Engineer: The target is a bromo domain-containing protein from Eupercaria, possibly a single domain of it: WVCTLCRTDQDPADAYECENVHSCRGAKAPYTLSNQEQRRCEKLALRLYSHALSAPFHEPVSPLAQNYYQIIRRPIDLSLIRRRLDETNTLHYFSVEQFIDDVLLMFKNCATFNYPDSEVAQAGQNLETFFLNQLKEVFPERTFANASLE

The starting design is a 72-residue minibinder: MPSASDYFDEAERRFIRAIRELIEFVDANDDEEENEAVAAAFFAERGIVMPPGSLRRLIESYRFFAKRLLDQ

Structure prediction before any mutation:
């Protein structure tokens, strides 16, 4: 089977459609966040932005930090996450799980690059715990396999 | 049905209103050096470090949030 390039009238969650990695340039995903999901993700992102420990995560790591970009395969920060919450972005989130994956990847990158006892690593750990608690408050009716506190 | 404002406490709402006022100041003022200083002081009072040169990206992000979370 060959991957289809864009969604079709068929099941939008069909793994066949995207199984072989192809770019669907200019195409929007067949699903978007519901209005409620979108607003809740926006509130979570704002709470992260507004947290006192959030400053290291507001902007991409400097492109001059070559060691960082050699170690971290998928750099991500709050500004990128915010841009993906914009429904006009071709890379916008189509599920809450996708949003959660990006937030948790941001914290994983922080833990991977920084020594565990550094201020930045501890800020990342504290902010991750804050995020997971806020996620339970904002989505009290859902359980996310990718956001376990274990 | 809870509205967007029902999820924020009063301190969070005050913070976002204050940021909207900062945005309005920056939008009306052509002196970018002054804008950087005023914004840096605003965030520093709140424990948030604004890296030099980041004003426009931070403003863009907070404008997005203010529009979607306060004007509903």
């Amino acid at each position: 089977w060959v991957c289809t390039l864009c969604r079709t009238d068929q099941d939008p969650a069909d793994a066949y459609e995207c199984e072989n990695v192809h770019s669907c340039r200019g195409a929007k995903a067949p699903y978007t966040l519901s209005n409620q999901e979108q607003r809740r993700c926006e509130k979570l992102a704002l709470r992260l932005y507004s947290h006192a420990l959030s400053a290291p995560f507001h902007e991409p790591v400097s492109p001059l930090a070559q060691n960082y970009y050699q170690i971290i395969r998928r750099p991500i920060d709050l500004s990128l996450i915010r841009r993906r919450l914009d429904e006009t972005n071709t890379l916008h989130y189509f599920s809450v799980e996708q949003f959660i994956d990006d937030v948790l990847l941001m914290f994983k990158n922080c833990a991977t690059f920084n020594y565990p006892d550094s201020e930045v690593a501890q800020a990342g750990q504290n902010l991750e715990t804050f995020f997971l608690n806020q996620l339970k408050e904002v989505f009290p009716e859902r359980t996310f396999a990718n956001a376990s506190l274990e | 049905m809870p509205s967007a404002s029902d999820y924020f406490d009063e301190a969070e709402r005050r913070f976002i209103r204050a940021i909207r006022e900062l945005i309005e100041f920056v939008d009306a003022n052509d002196d970018e050096e002054e804008n950087e200083a005023v914004a840096a002081a605003f965030f520093a009072e709140r424990g948030i470090v604004m890296p030099p040169g980041s004003l426009r990206r931070l403003i863009e992000s907070y404008r997005f949030f203010a529009k979607r979370l306060l004007d509903q």

Where do they meet?

Analyst: Mostly along a target helix bearing Glu42, Leu46 and Tyr49, and around the target's nearby Arg82. The binder's third helix lays Leu58, Ser61, Tyr62, Phe64 and Phe65 across this surface, while its first helix reaches target Leu46, Arg47 and Ser50. All structures and outcomes here are computed predictions, untested by experiment.

Engineer: On the binder, what comes of tyrosine 7 to isoleucine, glutamate 12 to phenylalanine and tyrosine 62 to tryptophan?

Analyst: That mutant ranks worse than the start, with no reliable pose. Tyr7 only grazes the target, but Glu12 forms a salt bridge with target Arg47, and Tyr62 hydrogen-bonds to the backbone of target Tyr49. Losing the charge or the hydroxyl could explain the drop.

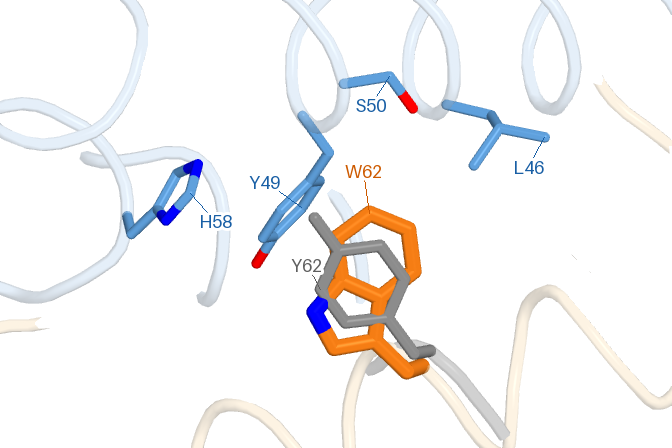
Tyrosine 62 to tryptophan near target Leu46, Tyr49, Ser50 and His58, with the old side chain gray, the new one orange and target residues blue. The close-ups each come from a single predicted structure, whose polar contacts are dashed; a bond that most other predictions lack is treated as absent in the text.

Engineer: What about phenylalanine 15 to tyrosine, valine 49 to arginine and phenylalanine 64 to tryptophan?

Analyst: Predicted binding is far stronger, and this becomes the running best. Trp64 keeps the old ring's packing on target Glu42, Arg82, Leu85 and Asp86, and adds a hydrogen bond to Asp86, which an indole NH allows. Arg49 pairs with target Glu119, which valine cannot do, while Tyr15 rests on target Ser50 as before. The new polar contacts plausibly help, though the credit can't be divided.

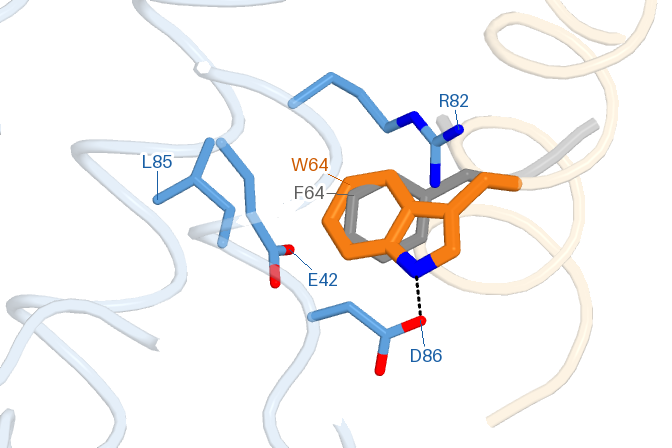
Phenylalanine 64 to tryptophan among target Glu42, Arg82, Leu85 and Asp86.

Engineer: Building on that, tyrosine 62 to phenylalanine, phenylalanine 65 to leucine and arginine 68 to glutamate?

Analyst: The mutant scores far below the running best, and its placement is uncertain. It gives up the Tyr62 hydroxyl and the Phe65 ring, which lies against target Ala45, Leu46, Tyr49 and Arg82. It also puts an acid where Arg68 pairs with target Glu42 and Glu87, inviting repulsion.

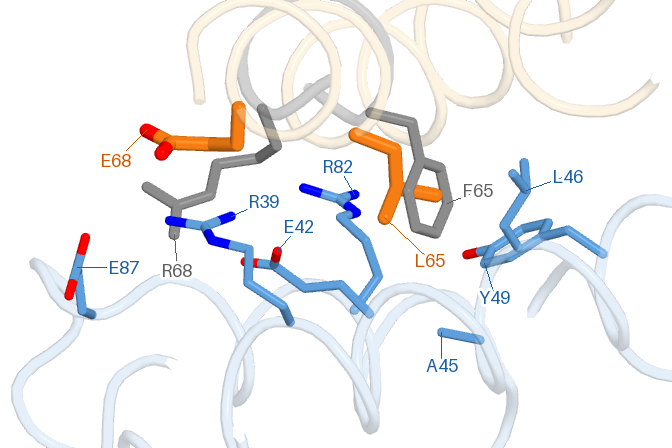
Phenylalanine 65 to leucine and arginine 68 to glutamate, with target Arg39, Glu42, Leu46, Tyr49, Arg82 and Glu87.

Engineer: And alanine 4 to serine, tyrosine 62 to glutamine and arginine 68 to glutamate?

Analyst: Predicted binding is much weaker, with no dependable pose. Ala4 hardly reaches target Arg39, so suspicion falls on the charge reversal at 68 and on losing the Tyr62 ring from target Leu46.

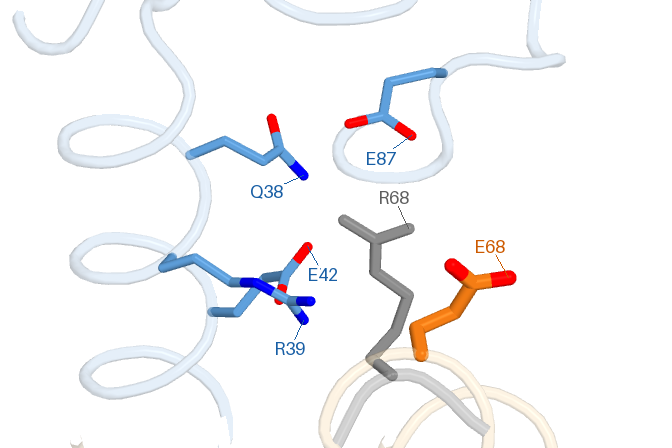
Arginine 68 to glutamate, laid onto the earlier design's pose, near target Gln38, Arg39, Glu42 and Glu87.

Engineer: How about isoleucine 16 to tyrosine, glycine 47 to isoleucine and serine 54 to asparagine?

Analyst: The combination ranks far worse and can't be placed with confidence. Ile16 sits against target Leu46, where tyrosine may be too bulky. The other two make only glancing contact, although replacing a loop glycine could strain the binder's backbone.

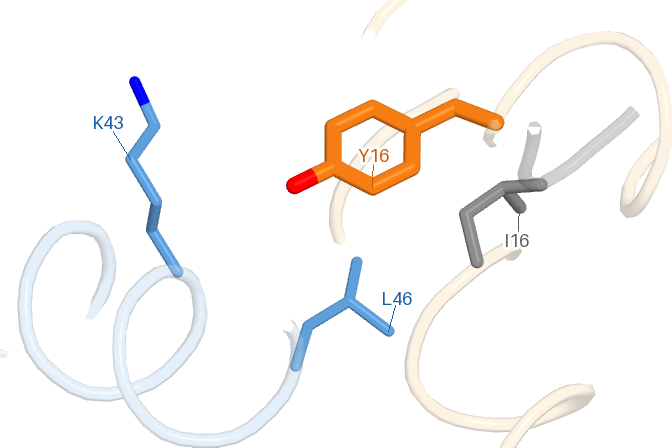
Isoleucine 16 to tyrosine beside target Lys43 and Leu46.

Engineer: What happens with arginine 49 to glutamine, leucine 58 to phenylalanine and phenylalanine 65 to threonine?

Analyst: They are predicted to be very harmful together, leaving no trustworthy pose. Glutamine lacks the charge to pair with target Glu119, phenylalanine may crowd the space Leu58 fills against target Tyr49 and His58, and threonine offers little of Phe65's hydrophobic surface.

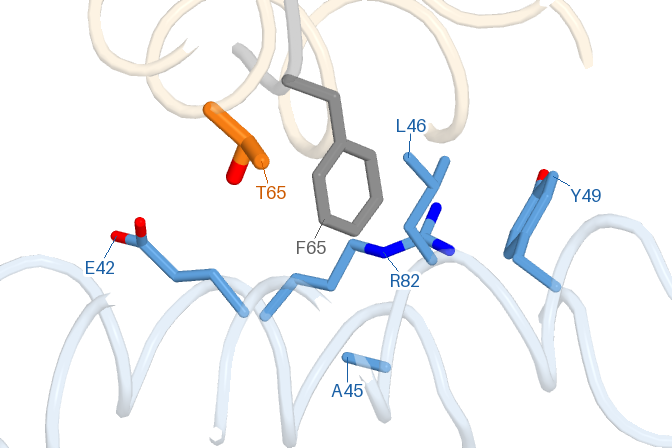
Phenylalanine 65 to threonine, with target Glu42, Ala45, Leu46, Tyr49 and Arg82.

Engineer: And arginine 57 to glutamine, phenylalanine 65 to valine and arginine 68 to histidine?

Analyst: This scores far below the running best, again without a settled pose. Arg57 pairs with target Glu59, and Arg68 with target Glu42 and Glu87. Both positive charges essentially disappear along with the ring at 65, so the cause is ambiguous.

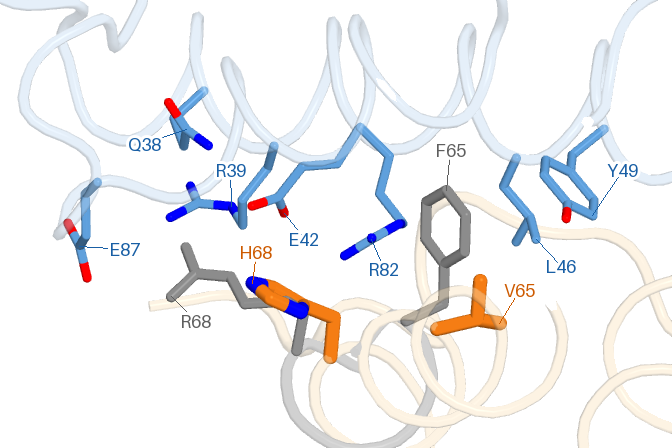
Arginine 68 to histidine and phenylalanine 65 to valine, near target Arg39, Glu42, Leu46, Tyr49, Arg82 and Glu87.

Engineer: What does tryptophan 64 to lysine do by itself?

Analyst: Predicted binding is far weaker, and the pose becomes unreliable. Lysine might seem suited to target Glu42 and Asp86, but the tryptophan also covers target Arg82 and Leu85. I infer that this spot needs a broad ring more than a positive charge.

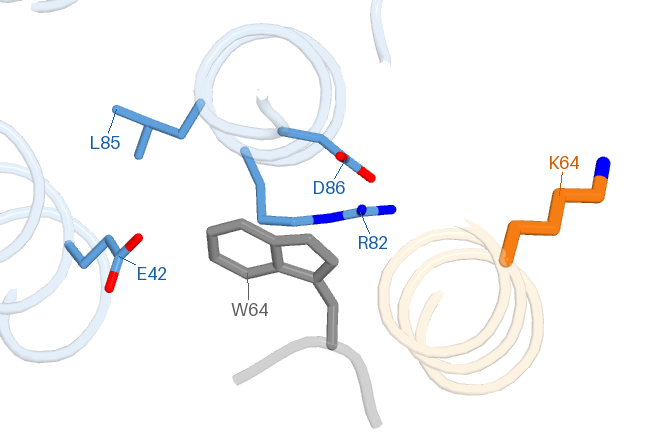
Tryptophan 64 to lysine, laid onto the earlier design's pose, among target Glu42, Arg82, Leu85 and Asp86.

Engineer: How do tyrosine 7 to alanine, phenylalanine 8 to glutamate and glutamate 12 to glutamine fare?

Analyst: The mutant ranks worse. Ala7 loses the tyrosine's hold on target Gln36, Arg39 and Lys43. Position 8 leaves target Glu42 and Lys43 for Arg47, and neutral Gln12 touches Arg47 but forfeits the salt bridges to it and Lys43. A new bridge from binder Asp9 to target Lys43 apparently doesn't compensate.

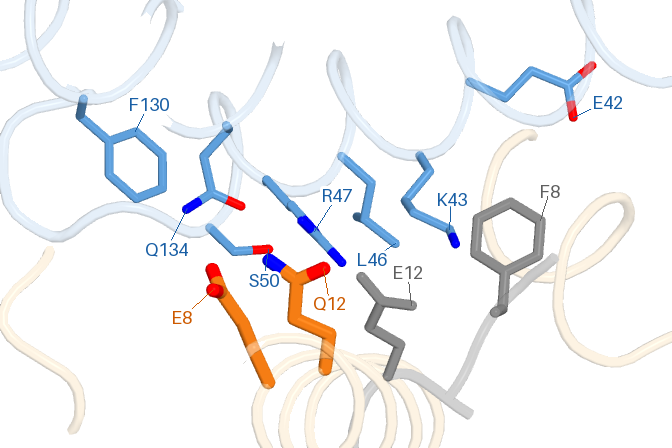
Glutamate 12 to glutamine and phenylalanine 8 to glutamate, near target Glu42, Lys43, Leu46 and Arg47.

Engineer: And phenylalanine 65 to alanine alone?

Analyst: It scores far below the running best, with no convincing pose. A methyl group probably leaves a hollow where the ring meets target Ala45, Leu46, Tyr49 and Arg82.

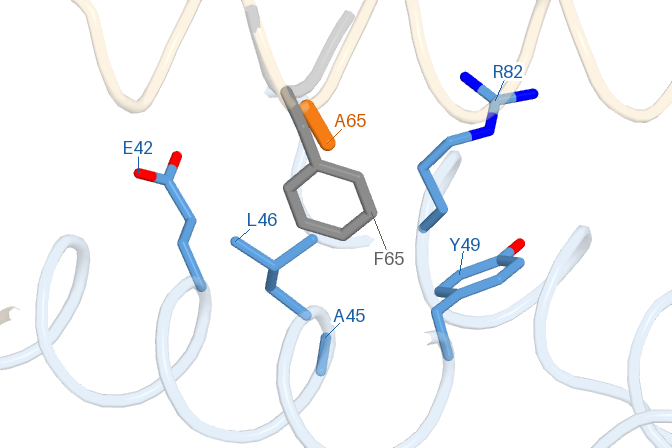
Phenylalanine 65 to alanine, with target Glu42, Ala45, Leu46, Tyr49 and Arg82.

Engineer: What about phenylalanine 65 to methionine?

Analyst: That too is predicted to be very harmful, and the placement is doubtful. Methionine is sizeable and hydrophobic, so oiliness alone seems insufficient. The flat, rigid ring probably matters beside target Tyr49 and Arg82.

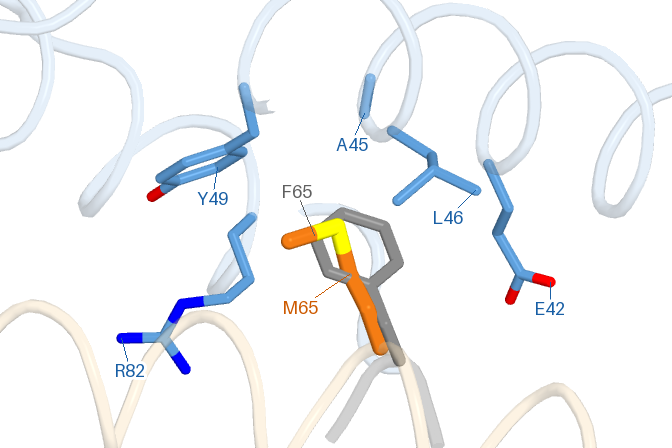
Phenylalanine 65 to methionine, with target Glu42, Ala45, Leu46, Tyr49 and Arg82.

Engineer: And leucine 69 to valine?

Analyst: Predicted binding is stronger, making this the running best. Either side chain only brushes target Leu46, which gains contact with binder Phe8 and loses it with binder Tyr62. That rearrangement doesn't clearly explain the gain.

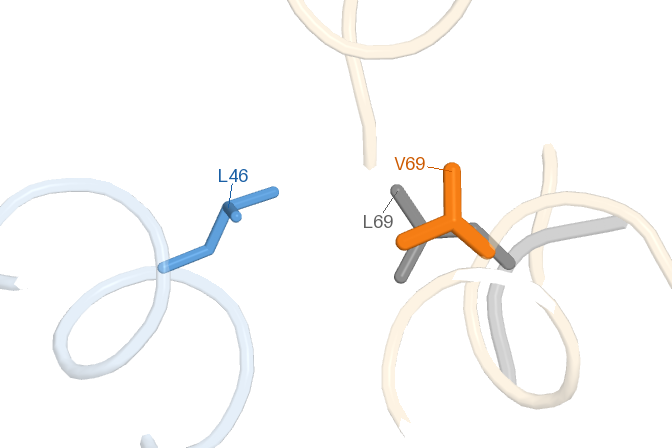
Leucine 69 to valine near target Leu46.

Engineer: From there, serine 54 to tyrosine, glutamate 60 to aspartate and tryptophan 64 to glutamate?

Analyst: The mutant ranks far worse and lacks a credible pose. Glu64 swaps the ring for an acid beside target Glu42 and Asp86. Shorter Asp60 may also struggle to reach the glutamate's partners, target Arg82 and Arg83, and Tyr54 adds bulk near target Glu59.

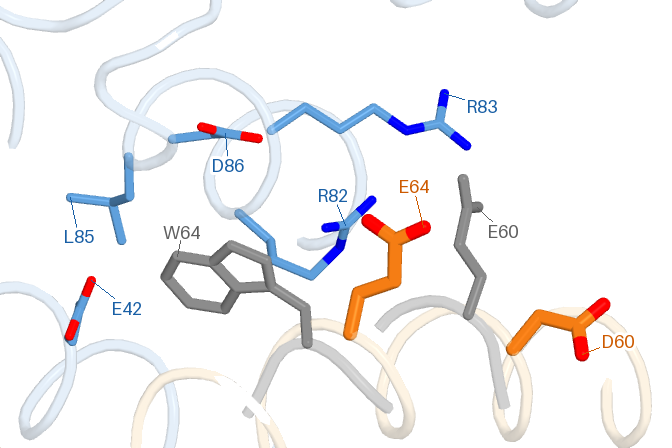
Tryptophan 64 to glutamate and glutamate 60 to aspartate, with target Glu42, Arg82, Arg83, Leu85 and Asp86.

Engineer: What of methionine 1 to tyrosine, phenylalanine 8 to glutamine and arginine 68 to histidine?

Analyst: Predicted binding is much weaker. Position 1 makes no lasting contact either way. Gln8 abandons target Glu42, Lys43 and Leu46 for Arg47, and binder Tyr7 loses its contacts too. His68 still touches target Glu42, but the salt bridge is gone, as is the backbone hydrogen bond to target Arg39.

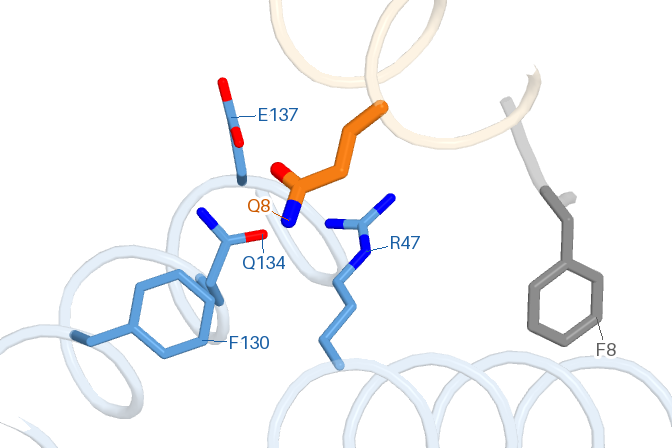
Phenylalanine 8 to glutamine, with the old binder laid onto the new pose, near target Arg47, Phe130, Gln134 and Glu137.

Engineer: And glutamate 12 to aspartate, arginine 49 to threonine and glutamine 72 to phenylalanine?

Analyst: This scores below the running best. Asp12 keeps the bridge to target Arg47 but loses target Lys43 and Leu46, suggesting that length matters as well as charge. Arg49 by now merely skims target Ala55, as does threonine, and Phe72 finds no steady partner.

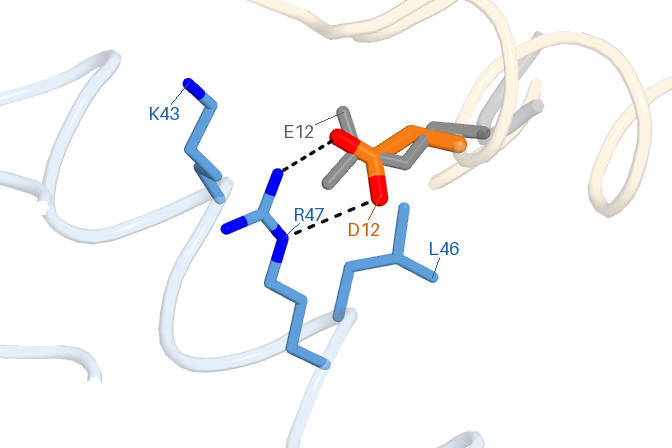
Glutamate 12 to aspartate beside target Lys43, Leu46 and Arg47.

Engineer: How about proline 51 to leucine, serine 54 to alanine and valine 69 to isoleucine?

Analyst: The mutant ranks better and becomes the running best. Leu51 settles against target Ala55, which proline scarcely reaches. Ala54 has less contact with target Glu59 than serine, and Ile69 remains at the fringe of target Leu46. The added hydrophobic contact is a plausible cause, but it isn't isolated.

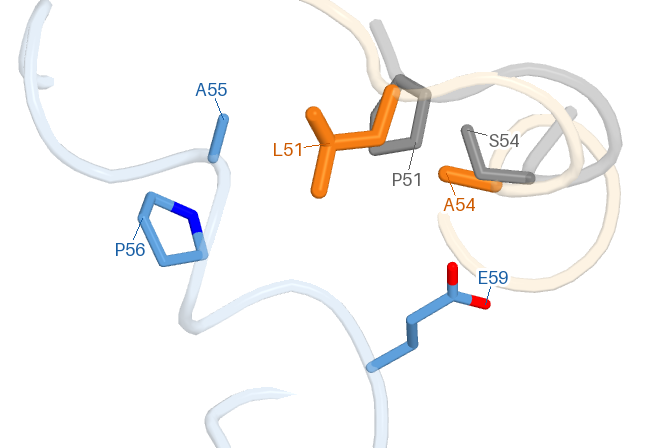
Proline 51 to leucine and serine 54 to alanine, near target Ala55, Pro56 and Glu59.

Engineer: With those kept, proline 2 to histidine, proline 52 to asparagine and glutamine 72 to tyrosine?

Analyst: Predicted binding is weaker. Tyr72 gains packing on target Arg39, while the other replacements lose only faint contacts with target Asn35 and Glu59. The contacts don't account for it, though the prolines may stiffen their loops usefully.

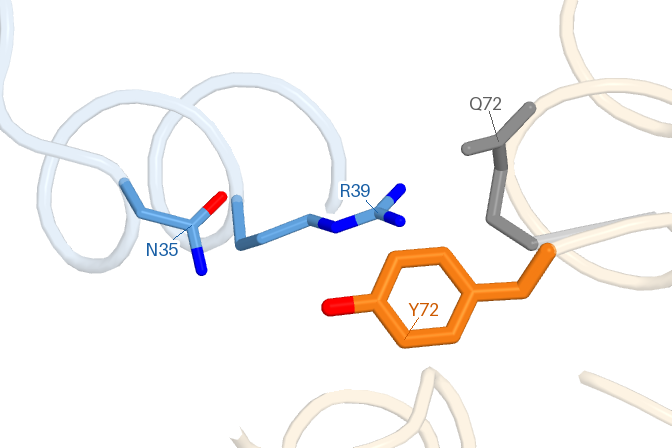
Glutamine 72 to tyrosine near target Asn35 and Arg39.

Engineer: And lysine 67 to arginine?

Analyst: It is predicted to be harmless, ranking about level, so the running best stays. The charge is unchanged, and neither side chain engages the target steadily.

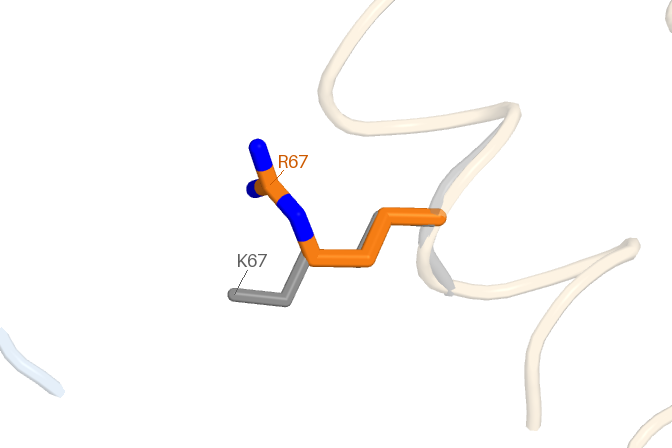
Lysine 67 to arginine, with no target residue close enough to draw.

Engineer: Which design comes out best overall?

Analyst: The one carrying Tyr15, Arg49, Leu51, Ala54, Trp64 and Ile69. It ranks far better than the start, with a confidently predicted interface: MPSASDYFDEAERRYIRAIRELIEFVDANDDEEENEAVAAAFFAERGIRMLPGALRRLIESYRWFAKRILDQ

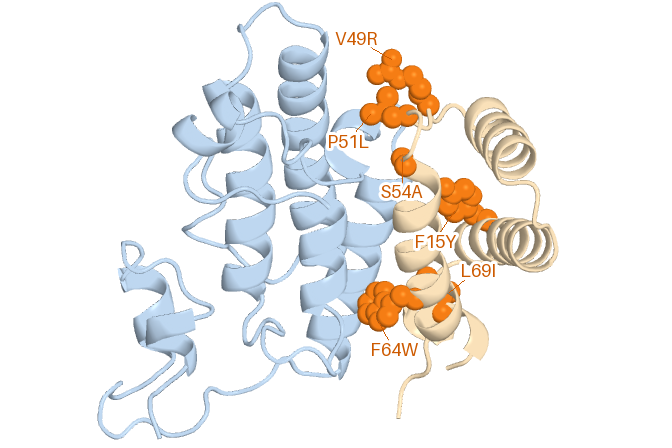
The whole final complex, with the target pale blue, the binder pale orange and side chains that differ from the start as orange spheres.

Engineer: So what does this target want from a binder?

Analyst: The predictions favor aromatic rings at binder positions 64 and 65, the positions best supported by single replacements. That means tryptophan against target Arg82, Leu85 and Asp86, and phenylalanine against target Ala45, Leu46 and Tyr49. Around them, binder Phe8 and Ile16 cover target Leu46, binder Leu58, Ser61 and Tyr62 meet target Tyr49, and binder Leu51 reaches target Ala55.

On the less direct evidence of combined replacements, they also favor long, complementary charges: glutamate at 12 for target Lys43 and Arg47, glutamate at 60 for target Arg82 and Arg83, and arginine at 57 and 68 for target Glu59 and Glu42. They disfavor non-aromatic residues at 64 or 65, polar ones at 8, shortened or neutralized salt-bridge partners, and acids facing target Glu42.